# Side-chain swaps in a nanobody against a Bacillota C4-type zinc ribbon domain-containing protein

The starting design is a 122-residue nanobody that sits against a helical surface of a C4-type zinc ribbon domain-containing protein from Bacillota, mainly through its CDR1 and CDR2 loops.

Target sequence, possibly a single domain of the protein: MYNISYRVRTGVRLCAFEEGNAVRKMEALWSYQEAEIAKSTVENEIRSTPARLQLAKLHKQLKSQQAVITKLSEEIESYEQQLVKLTDQVSKLEERLQMESSELVTIKQDDESTAEEMTELKGDIEKLNREVSQGVREAKALLGEIEKASEEYQTTARSASKAKKEYDALRVQCEEEKEARQPELDRHDQNLASLSKTVDPVLLERYNQVKQHHAVPIAKIVNSKCGGCNMSLPMVMLKKIATTDGIVECENCGRILYHTND

Starting nanobody: QVQLVESGGALVQPGGSLRLSCAASGFTVEFFIMRWYRQAPGKEREWVATISPLLDETAYEDSVKGRFTISRDDARNTVYLQMNSLKPEDTAVYYCAKDNSGSLKVTKDLSWGQGTQVTVSS

A model of the two together, with the target as the first chain:
Amino acid sequence: MYNISYRVRTGVRLCAFEEGNAVRKMEALWSYQEAEIAKSTVENEIRSTPARLQLAKLHKQLKSQQAVITKLSEEIESYEQQLVKLTDQVSKLEERLQMESSELVTIKQDDESTAEEMTELKGDIEKLNREVSQGVREAKALLGEIEKASEEYQTTARSASKAKKEYDALRVQCEEEKEARQPELDRHDQNLASLSKTVDPVLLERYNQVKQHHAVPIAKIVNSKCGGCNMSLPMVMLKKIATTDGIVECENCGRILYHTND
Amino acid sequence: QVQLVESGGALVQPGGSLRLSCAASGFTVEFFIMRWYRQAPGKEREWVATISPLLDETAYEDSVKGRFTISRDDARNTVYLQMNSLKPEDTAVYYCAKDNSGSLKVTKDLSWGQGTQVTVSS
């Protein structure tokens, strides 16, 4: 009973047993990776639903619209302050114009007035008229700026309010969609936990180390190339994989190389 | 004219809860960064909480995280601060602020309310 089975194992079958064991260790690790990929696929589906993509688009739009509304509010306040100052300046010029116009009337009635006094006063009045006219034009321009900014503010605020309502509804929908997929994620986690017990702890530790740099840490050999980075493997490396019972990593990308003997 | 009126400050026992309100006028709270600050006697005002415009993203000072919640009711144009598990060190005058800068990280251009007193004592 024991002698036949034992002796085969200590000879050629011991070599086949050792090769079969290394193949089974890598098959378990590969199955673990496939389970991680399956979970990652569900996670990516949740992150890239149409609702999630639209939510991201609206988020960018609302951020931009908030900045526009803030800028316009500041501009309108500034323009209104400038308009108050300008209106005060024009009012003062109008008072001076009234006073000098009254003075001209008085001088015309005064027998002791001179032609030089009349000419100087007329010049002052003409200058004041031009200054008042310029101030009025500037005030009208400022009102135009206020009207333009106010119109843009109202348009942006209406658009932002509409977008906000859609955004809030989509946020709820995204949470519902994620919650609906949670049992599926939990089943994947349970499967991963079960599969992790079938994996050599040393291999799993190395796998997790490589995973820090590659989302898919194991690569199959395809046409003498690393299936992960697609770089040709040196003949020395290919021979090492065929003859070694340990882990062999791609010299270019660092992924764990996996060779099947189908 | 921008006005912020805080209310809801009271004397409360340690471990108690309190909700502060900030009624705004002269602007729409939905479109601006809104913040809560507090000032204990003899200390500088310190930031407590922030809510982003439109998107309702929130941030909190570390000592209040998990205990305080900032929120906004756009229909009432009002900002709230829900304060739970209150501690004596939360005693302060609480201020609502409108941030005029449009940046969540820059706090130099603020419009303030008058404040509401919160006292946590047995």

Residues are numbered sequentially along each chain, not by an antibody scheme. Every structure and binding outcome here is computed, and none comes from experiment.

The initial interface is largely hydrophobic. In CDR1, Phe31 rests on target Ile69 and Ala157. In CDR2, Pro53 meets target Gln66, Leu54 lies against target Leu62, Gln66 and Ala160, and Leu55 contacts target His59, Leu62, Lys63 and Tyr167. Binder Asp56 adds a salt bridge to target Lys164. All swaps are in the binder, and each variant is built on the best design so far.

## 1. Glu57Asp

Glu57 in CDR2 has no lasting contact with the target. Shortening it to aspartate leaves predicted binding about the same, and the starting design is retained. Asp57 forms a salt bridge with target Lys63, but an exposed ion pair may do little more than repay the cost of displacing water.

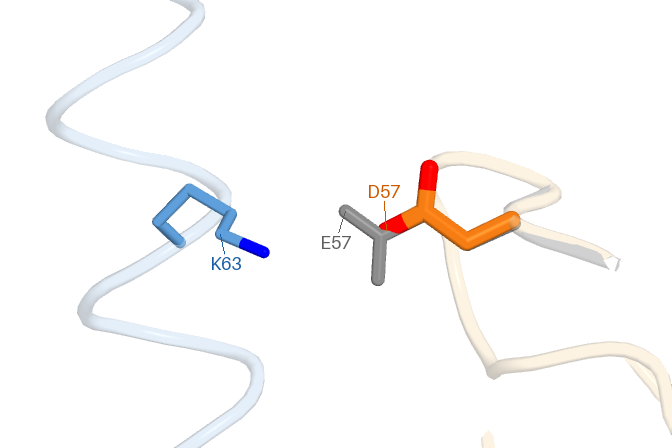
Glu57Asp and target Lys63, with the earlier binder overlaid on the new pose, the old side chain gray, the new one orange and the target residue blue. Here and below, any dashes link polar atoms that lie close in one sampled model; the text follows the consensus of the predictions, so the two can differ.

## 2. Phe32Tyr

This swap adds a hydroxyl to Phe32, a CDR1 residue that grazes target Ile69 and Ser73. The variant scores below the starting design and is dropped. It has no reliable modelled pose, so a poor fit for the hydroxyl is only a possible explanation.

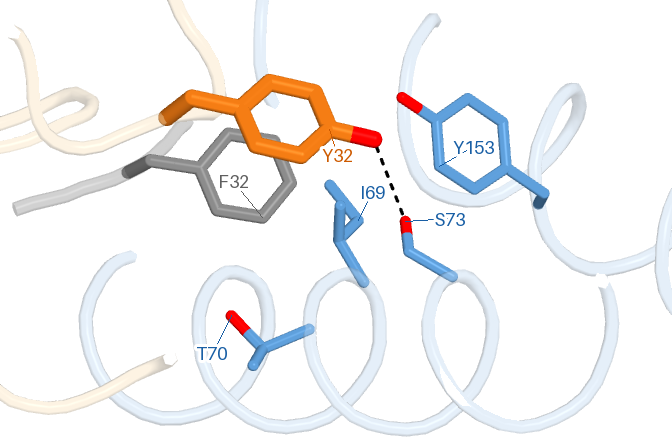
Phe32Tyr with target Ile69, Thr70, Ser73 and Tyr153.

## 3. Lys105Tyr + Asp109Ser

Two charged CDR3 residues, neither in steady contact with the target, become neutral. Predicted binding is stronger, making this the best design so far.

Neither new side chain takes hold of the target. Instead, binder Asn100 gains a hydrogen bond to target Glu77, and binder Lys108 settles against target Glu74 in a salt bridge. Removing Asp109 plausibly eases the loop's approach to this acidic patch, although the two swaps are not tested separately.

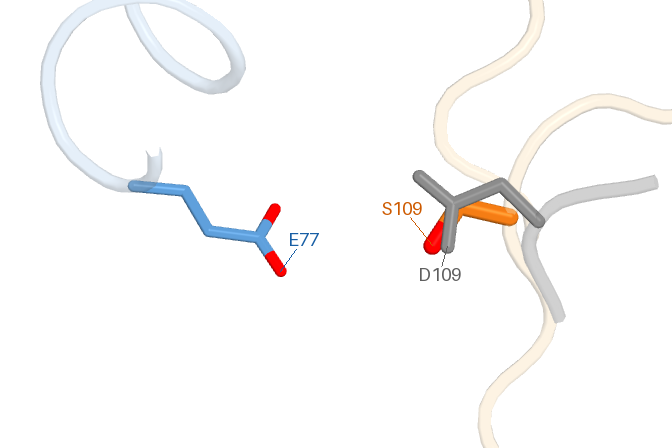
Asp109Ser and target Glu77, with the earlier binder overlaid on the new pose.

## 4. Gly102Thr

Gly102 in CDR3 only brushes target Gln66 and Thr70. With threonine there, the variant scores above variant 3 and is carried forward.

Thr102 lies against target Gln66 and Ala67, while binder Asn100 trades its hydrogen bond to target Glu77 for contact with Glu74. The small branched side chain probably fills space that glycine leaves empty, and it may also stiffen the loop.

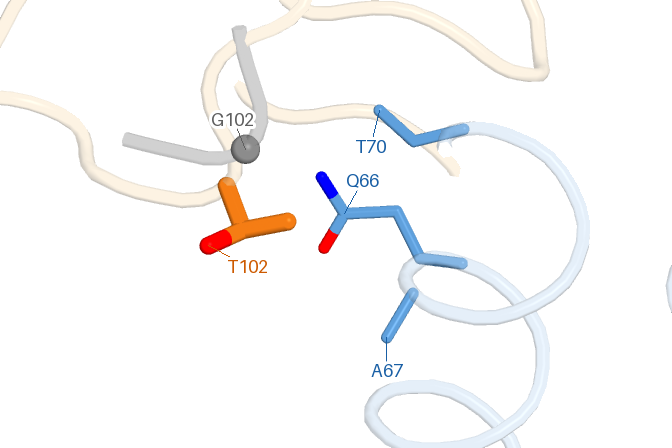
Gly102Thr with target Gln66, Ala67 and Thr70.

## 5. Phe31Tyr + Phe32Tyr + Leu55Trp

Three interface side chains are enlarged. Beforehand, Phe31 contacts target Ile69 and Ala157, Phe32 meets target Ser73, and Leu55 lies among target His59, Leu62, Lys63 and Tyr167. Predicted binding is far weaker than for variant 4, which remains the best design so far.

The complex cannot be modelled with confidence. Crowding or buried hydroxyls could be responsible, and Phe32Tyr is unfavorable alone in variant 2, but each swap's share is unknown.

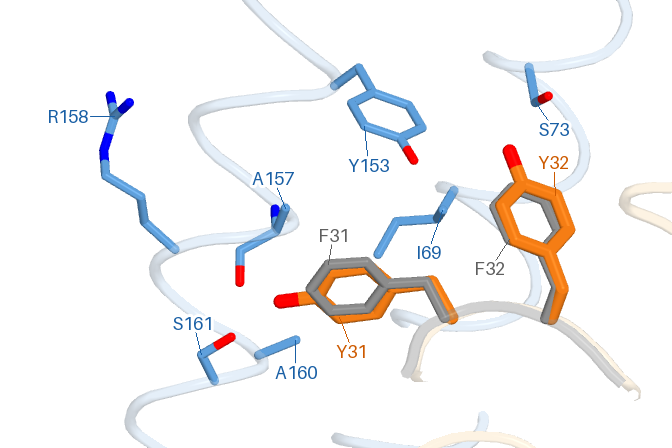
Phe31Tyr and Phe32Tyr overlaid on the earlier design's pose, with target Ile69, Ser73, Tyr153, Ala157, Arg158, Ala160 and Ser161.

## 6. Phe31Met

Flexible methionine replaces the CDR1 ring that rests on target Ile69 and Ala157. This variant scores far below variant 4 and is set aside.

Met31 keeps those partners and also reaches target Ala160. Elsewhere, binder Phe32 gains target Tyr153 and binder Thr102 loses target Ala67. These contacts do not explain so large a drop, though a rigid, flat ring may fill the site better than a mobile chain.

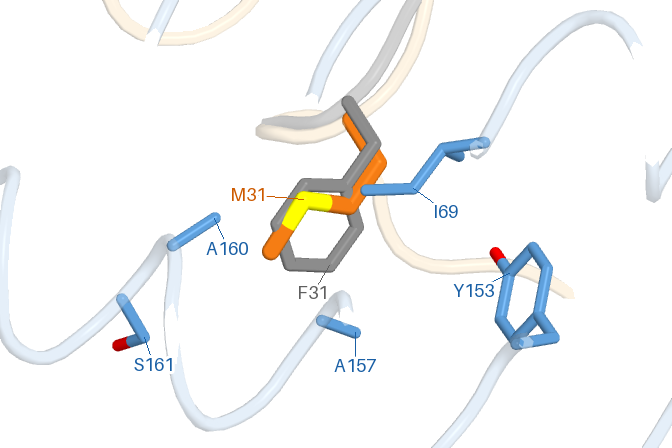
Phe31Met with target Ile69, Tyr153, Ala157, Ala160 and Ser161.

## 7. Leu55Glu

Leu55 in CDR2 contacts target His59, Leu62, Lys63 and Tyr167, and the swap puts a negative charge in its place. The result scores above variant 4 and becomes the best design so far.

Glu55 hydrogen-bonds to target His59 and forms a salt bridge with Lys63, suggesting that this patch rewards polar pairing over hydrophobic cover. In CDR1, backbone hydrogen bonds appear from Thr28 to target Tyr153 and from Phe31 to target Gln66. Binder Phe31 also reaches target Ala160, which binder Leu54 gives up, and binder Pro53 and Leu54 lose their packing against target Gln66. Some of the gain may come from this resettling.

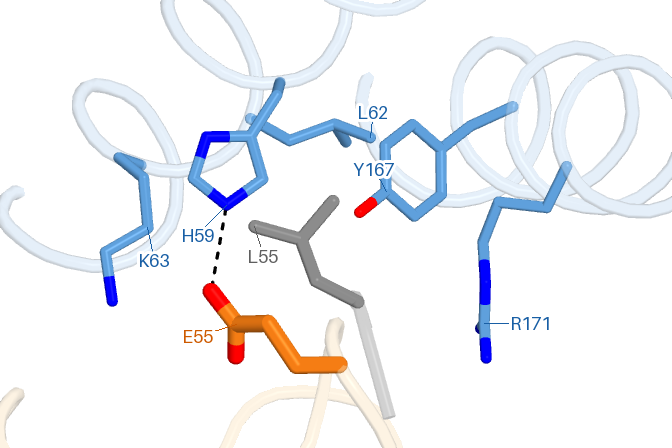
Leu55Glu with target His59, Leu62, Lys63, Tyr167 and Arg171.

## 8. Phe31Val

Binder Phe31 now covers target Ile69, Ala157, Ala160 and Ser161 and has a backbone hydrogen bond with Gln66. Valine makes predicted binding far weaker, so variant 7 stands. No dependable pose emerges. Valine is probably too short to span this surface, and together with Phe31Met it suggests that hydrophobicity alone is insufficient here.

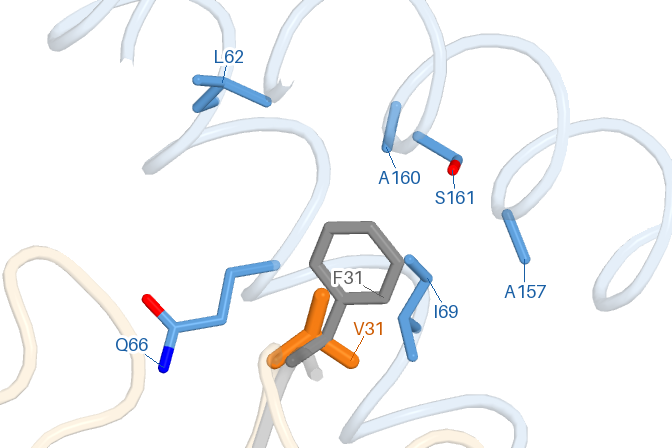
Phe31Val overlaid on the earlier design's pose, with target Leu62, Gln66, Ile69, Ala157, Ala160 and Ser161.

## 9. Glu55Leu + Asn100Ser + Thr102Gly

Two positions revert to their starting residues, and Asn100 in CDR3 is shortened. Before the swaps, Glu55 pairs with target His59 and Lys63, and Asn100 touches target Glu74. Thr102 contacts target Gln66 and Ala67, with a backbone hydrogen bond to Lys63. The combination scores far below variant 7 and is not kept.

The binder shifts on the target. Leu55 resumes its original contacts, Ser100 only skims target Glu74 and Glu77, and Gly102 makes a backbone hydrogen bond to target Glu74. CDR2 recovers its earlier packing, while the CDR1 contacts gained in variant 7 disappear. Undoing two favorable swaps likely explains much of the loss, leaving the role of Asn100Ser unresolved.

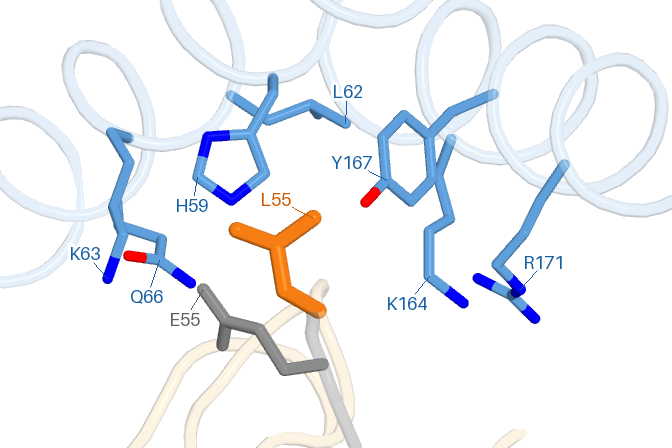
Glu55Leu with target His59, Leu62, Lys63, Gln66, Lys164, Tyr167 and Arg171.

## 10. Thr28Phe + Val29Phe + Leu54Ile

In CDR1, Thr28 has a backbone hydrogen bond with target Tyr153, and Val29 has no persistent target partner. In CDR2, Leu54 contacts target Leu62, Lys63 and Lys164, with a backbone hydrogen bond to Arg171. Predicted binding is stronger than for variant 7, and all three swaps enter the best design so far.

Both backbone bonds survive. Phe28 adds packing against target Tyr153, Gln154 and Ala157, Ile54 fits against target Leu62, Gln66, Lys164 and Tyr167, and Phe29 stays off the interface. Binder Glu55 gains packing with target His59 and Lys63, and binder Asn100 hydrogen-bonds to target Ser73. A like-charge approach between binder Arg72 and target Lys164 disappears, as do the hydrogen bonds from binder Phe31 to target Gln66 and binder Ser111 to target Glu77. Broader packing is a plausible cause, but no single swap can be credited.

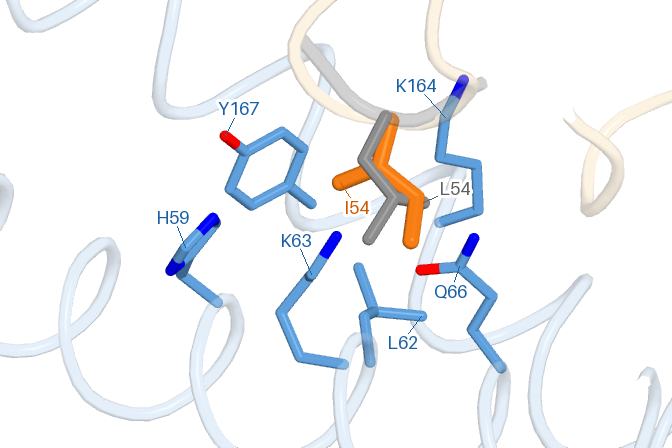
Leu54Ile with target His59, Leu62, Lys63, Gln66, Lys164 and Tyr167.

## 11. Phe28Tyr + Ser109Arg

Binder Phe28 lies on target Tyr153, Gln154 and Ala157, whereas Ser109 in CDR3 scarcely reaches target Glu74 and Glu77. The variant scores about level with variant 10, and neither swap is adopted.

Tyr28 reproduces the phenylalanine's contacts, and Arg109 forms salt bridges with both glutamates. Binder Lys108, however, loses its bridge to target Glu74, while binder Asn100 gains a hydrogen bond there and loses packing with target Ser73. The arginine may largely redistribute interactions on a patch that is already engaged.

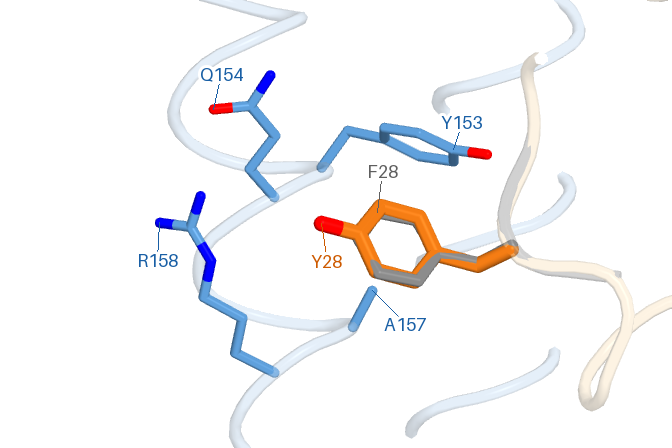
Phe28Tyr with target Tyr153, Gln154, Ala157 and Arg158.

## 12. Lys98Leu

Lys98 in CDR3 hydrogen-bonds to target Ser73 and forms a salt bridge with Glu77. With leucine, predicted binding is far weaker than for variant 10, and the lysine stays. The variant's placement on the target is uncertain. Leucine can make neither polar interaction, which suggests that Lys98 anchors the loop.

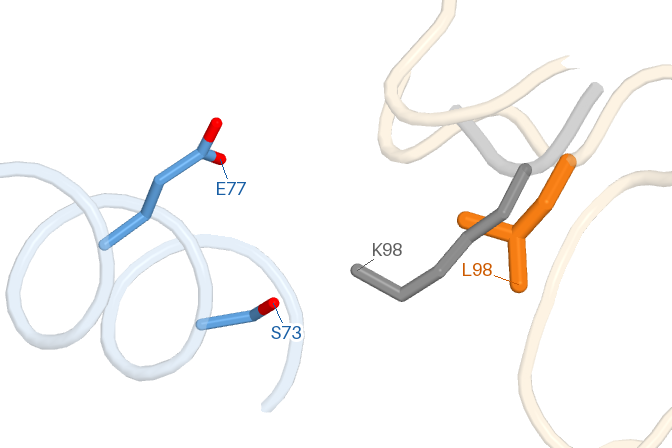
Lys98Leu with target Ser73 and Glu77.

## 13. Phe31Thr + Glu55Asp + Ser109Arg

Each CDR receives a swap. Beforehand, Phe31 contacts target Ile69, Ala160, Ser161 and Lys164, Glu55 pairs with target His59 and Lys63, and Ser109 grazes target Glu74 and Glu77. The variant scores far below variant 10 and is discarded.

Thr31 holds only target Gln66, through packing and a backbone hydrogen bond, and binder Phe28 moves from target Gln154 onto Ile69, Ala160 and Ser161. Binder Glu30 loses its hydrogen bond to target Ser161, and binder Phe32 leaves target Tyr153. Asp55 hydrogen-bonds to target His59, Tyr167 and, through backbone, Arg171, but lacks the Lys63 bridge. Arg109 pairs with target Glu77. Given variants 6 and 8, losing the ring is a likely cause, though the shorter acid may contribute.

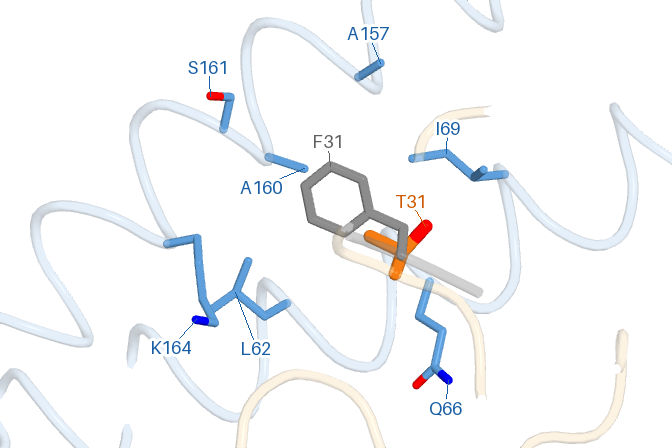
Phe31Thr with target Leu62, Gln66, Ile69, Ala157, Ala160, Ser161 and Lys164.

## 14. Phe27Tyr

Phe27 in CDR1 makes only glancing contact with target Tyr153. Predicted binding is essentially unchanged with tyrosine, and variant 10 is retained. Tyr27 is just as peripheral, so its hydroxyl probably has little to gain or disturb.

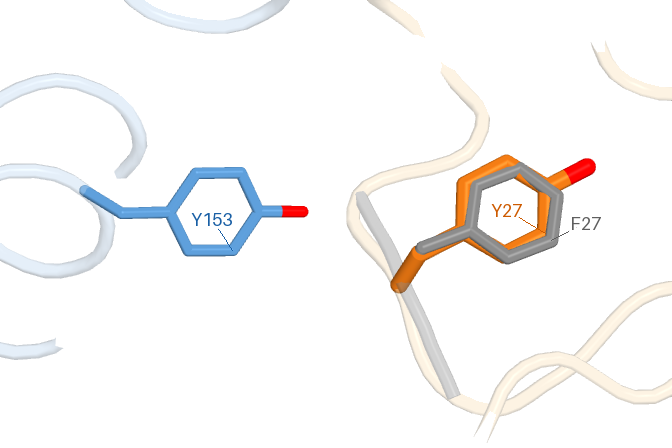
Phe27Tyr with target Tyr153.

## 15. Phe28Val + Asp56Gly

Both swaps trim the binder, at Phe28, which covers target Tyr153, Gln154 and Ala157, and at Asp56, now bridged to target Arg171. The variant scores about the same as variant 10 and does not replace it.

Val28 keeps the backbone hydrogen bond to target Tyr153 and still contacts Tyr153 and Ala157. Gly56 hardly reaches target Arg171, and binder Asn100 loses packing with target Ser73. Neither the ring nor the salt bridge appears essential, unless the swaps offset each other.

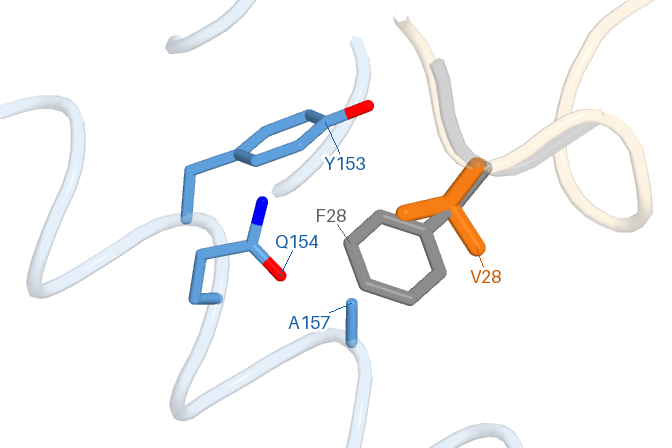
Phe28Val with target Tyr153, Gln154 and Ala157.

## The final design and what the predictions favor

Variant 10 is the overall best, scoring far above the starting design with a confidently modelled interface. It carries Thr28Phe + Val29Phe + Leu54Ile + Leu55Glu + Gly102Thr + Lys105Tyr + Asp109Ser.

Final nanobody: QVQLVESGGALVQPGGSLRLSCAASGFFFEFFIMRWYRQAPGKEREWVATISPIEDETAYEDSVKGRFTISRDDARNTVYLQMNSLKPEDTAVYYCAKDNSTSLYVTKSLSWGQGTQVTVSS

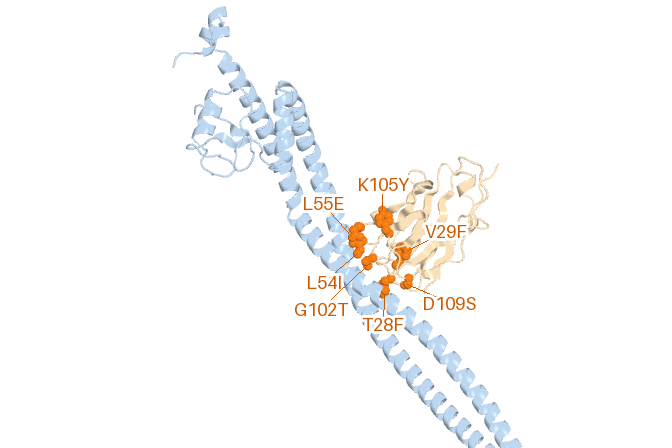
The final complex, with the target pale blue, the binder pale orange and side chains that differ from the start as orange spheres.

The predictions favor a hydrophobic center flanked by matching charges. At the center, binder position 31 prefers phenylalanine against target Ile69, Ala160, Ser161 and Lys164. Binder Phe32 covers target Ile69, Thr70, Ser73 and Tyr153, binder Ile54 supplies aliphatic packing around target Leu62 and Tyr167, and threonine is preferred to glycine at binder position 102, beside target Gln66.

On the basic flank, the predictions favor glutamate at binder position 55, facing target His59 and Lys63. On the acidic flank, they favor binder Lys98 at target Ser73 and Glu77, with binder Asn100 and Lys108 engaging nearby Glu74. Binder positions 27, 28 and 56 appear more tolerant.

The swaps to avoid are those that take the ring from binder position 31, add a hydroxyl at 32 or replace the lysine at 98 with a nonpolar residue. Extra salt bridges from binder positions 57 and 109 bring no evident gain in predicted binding.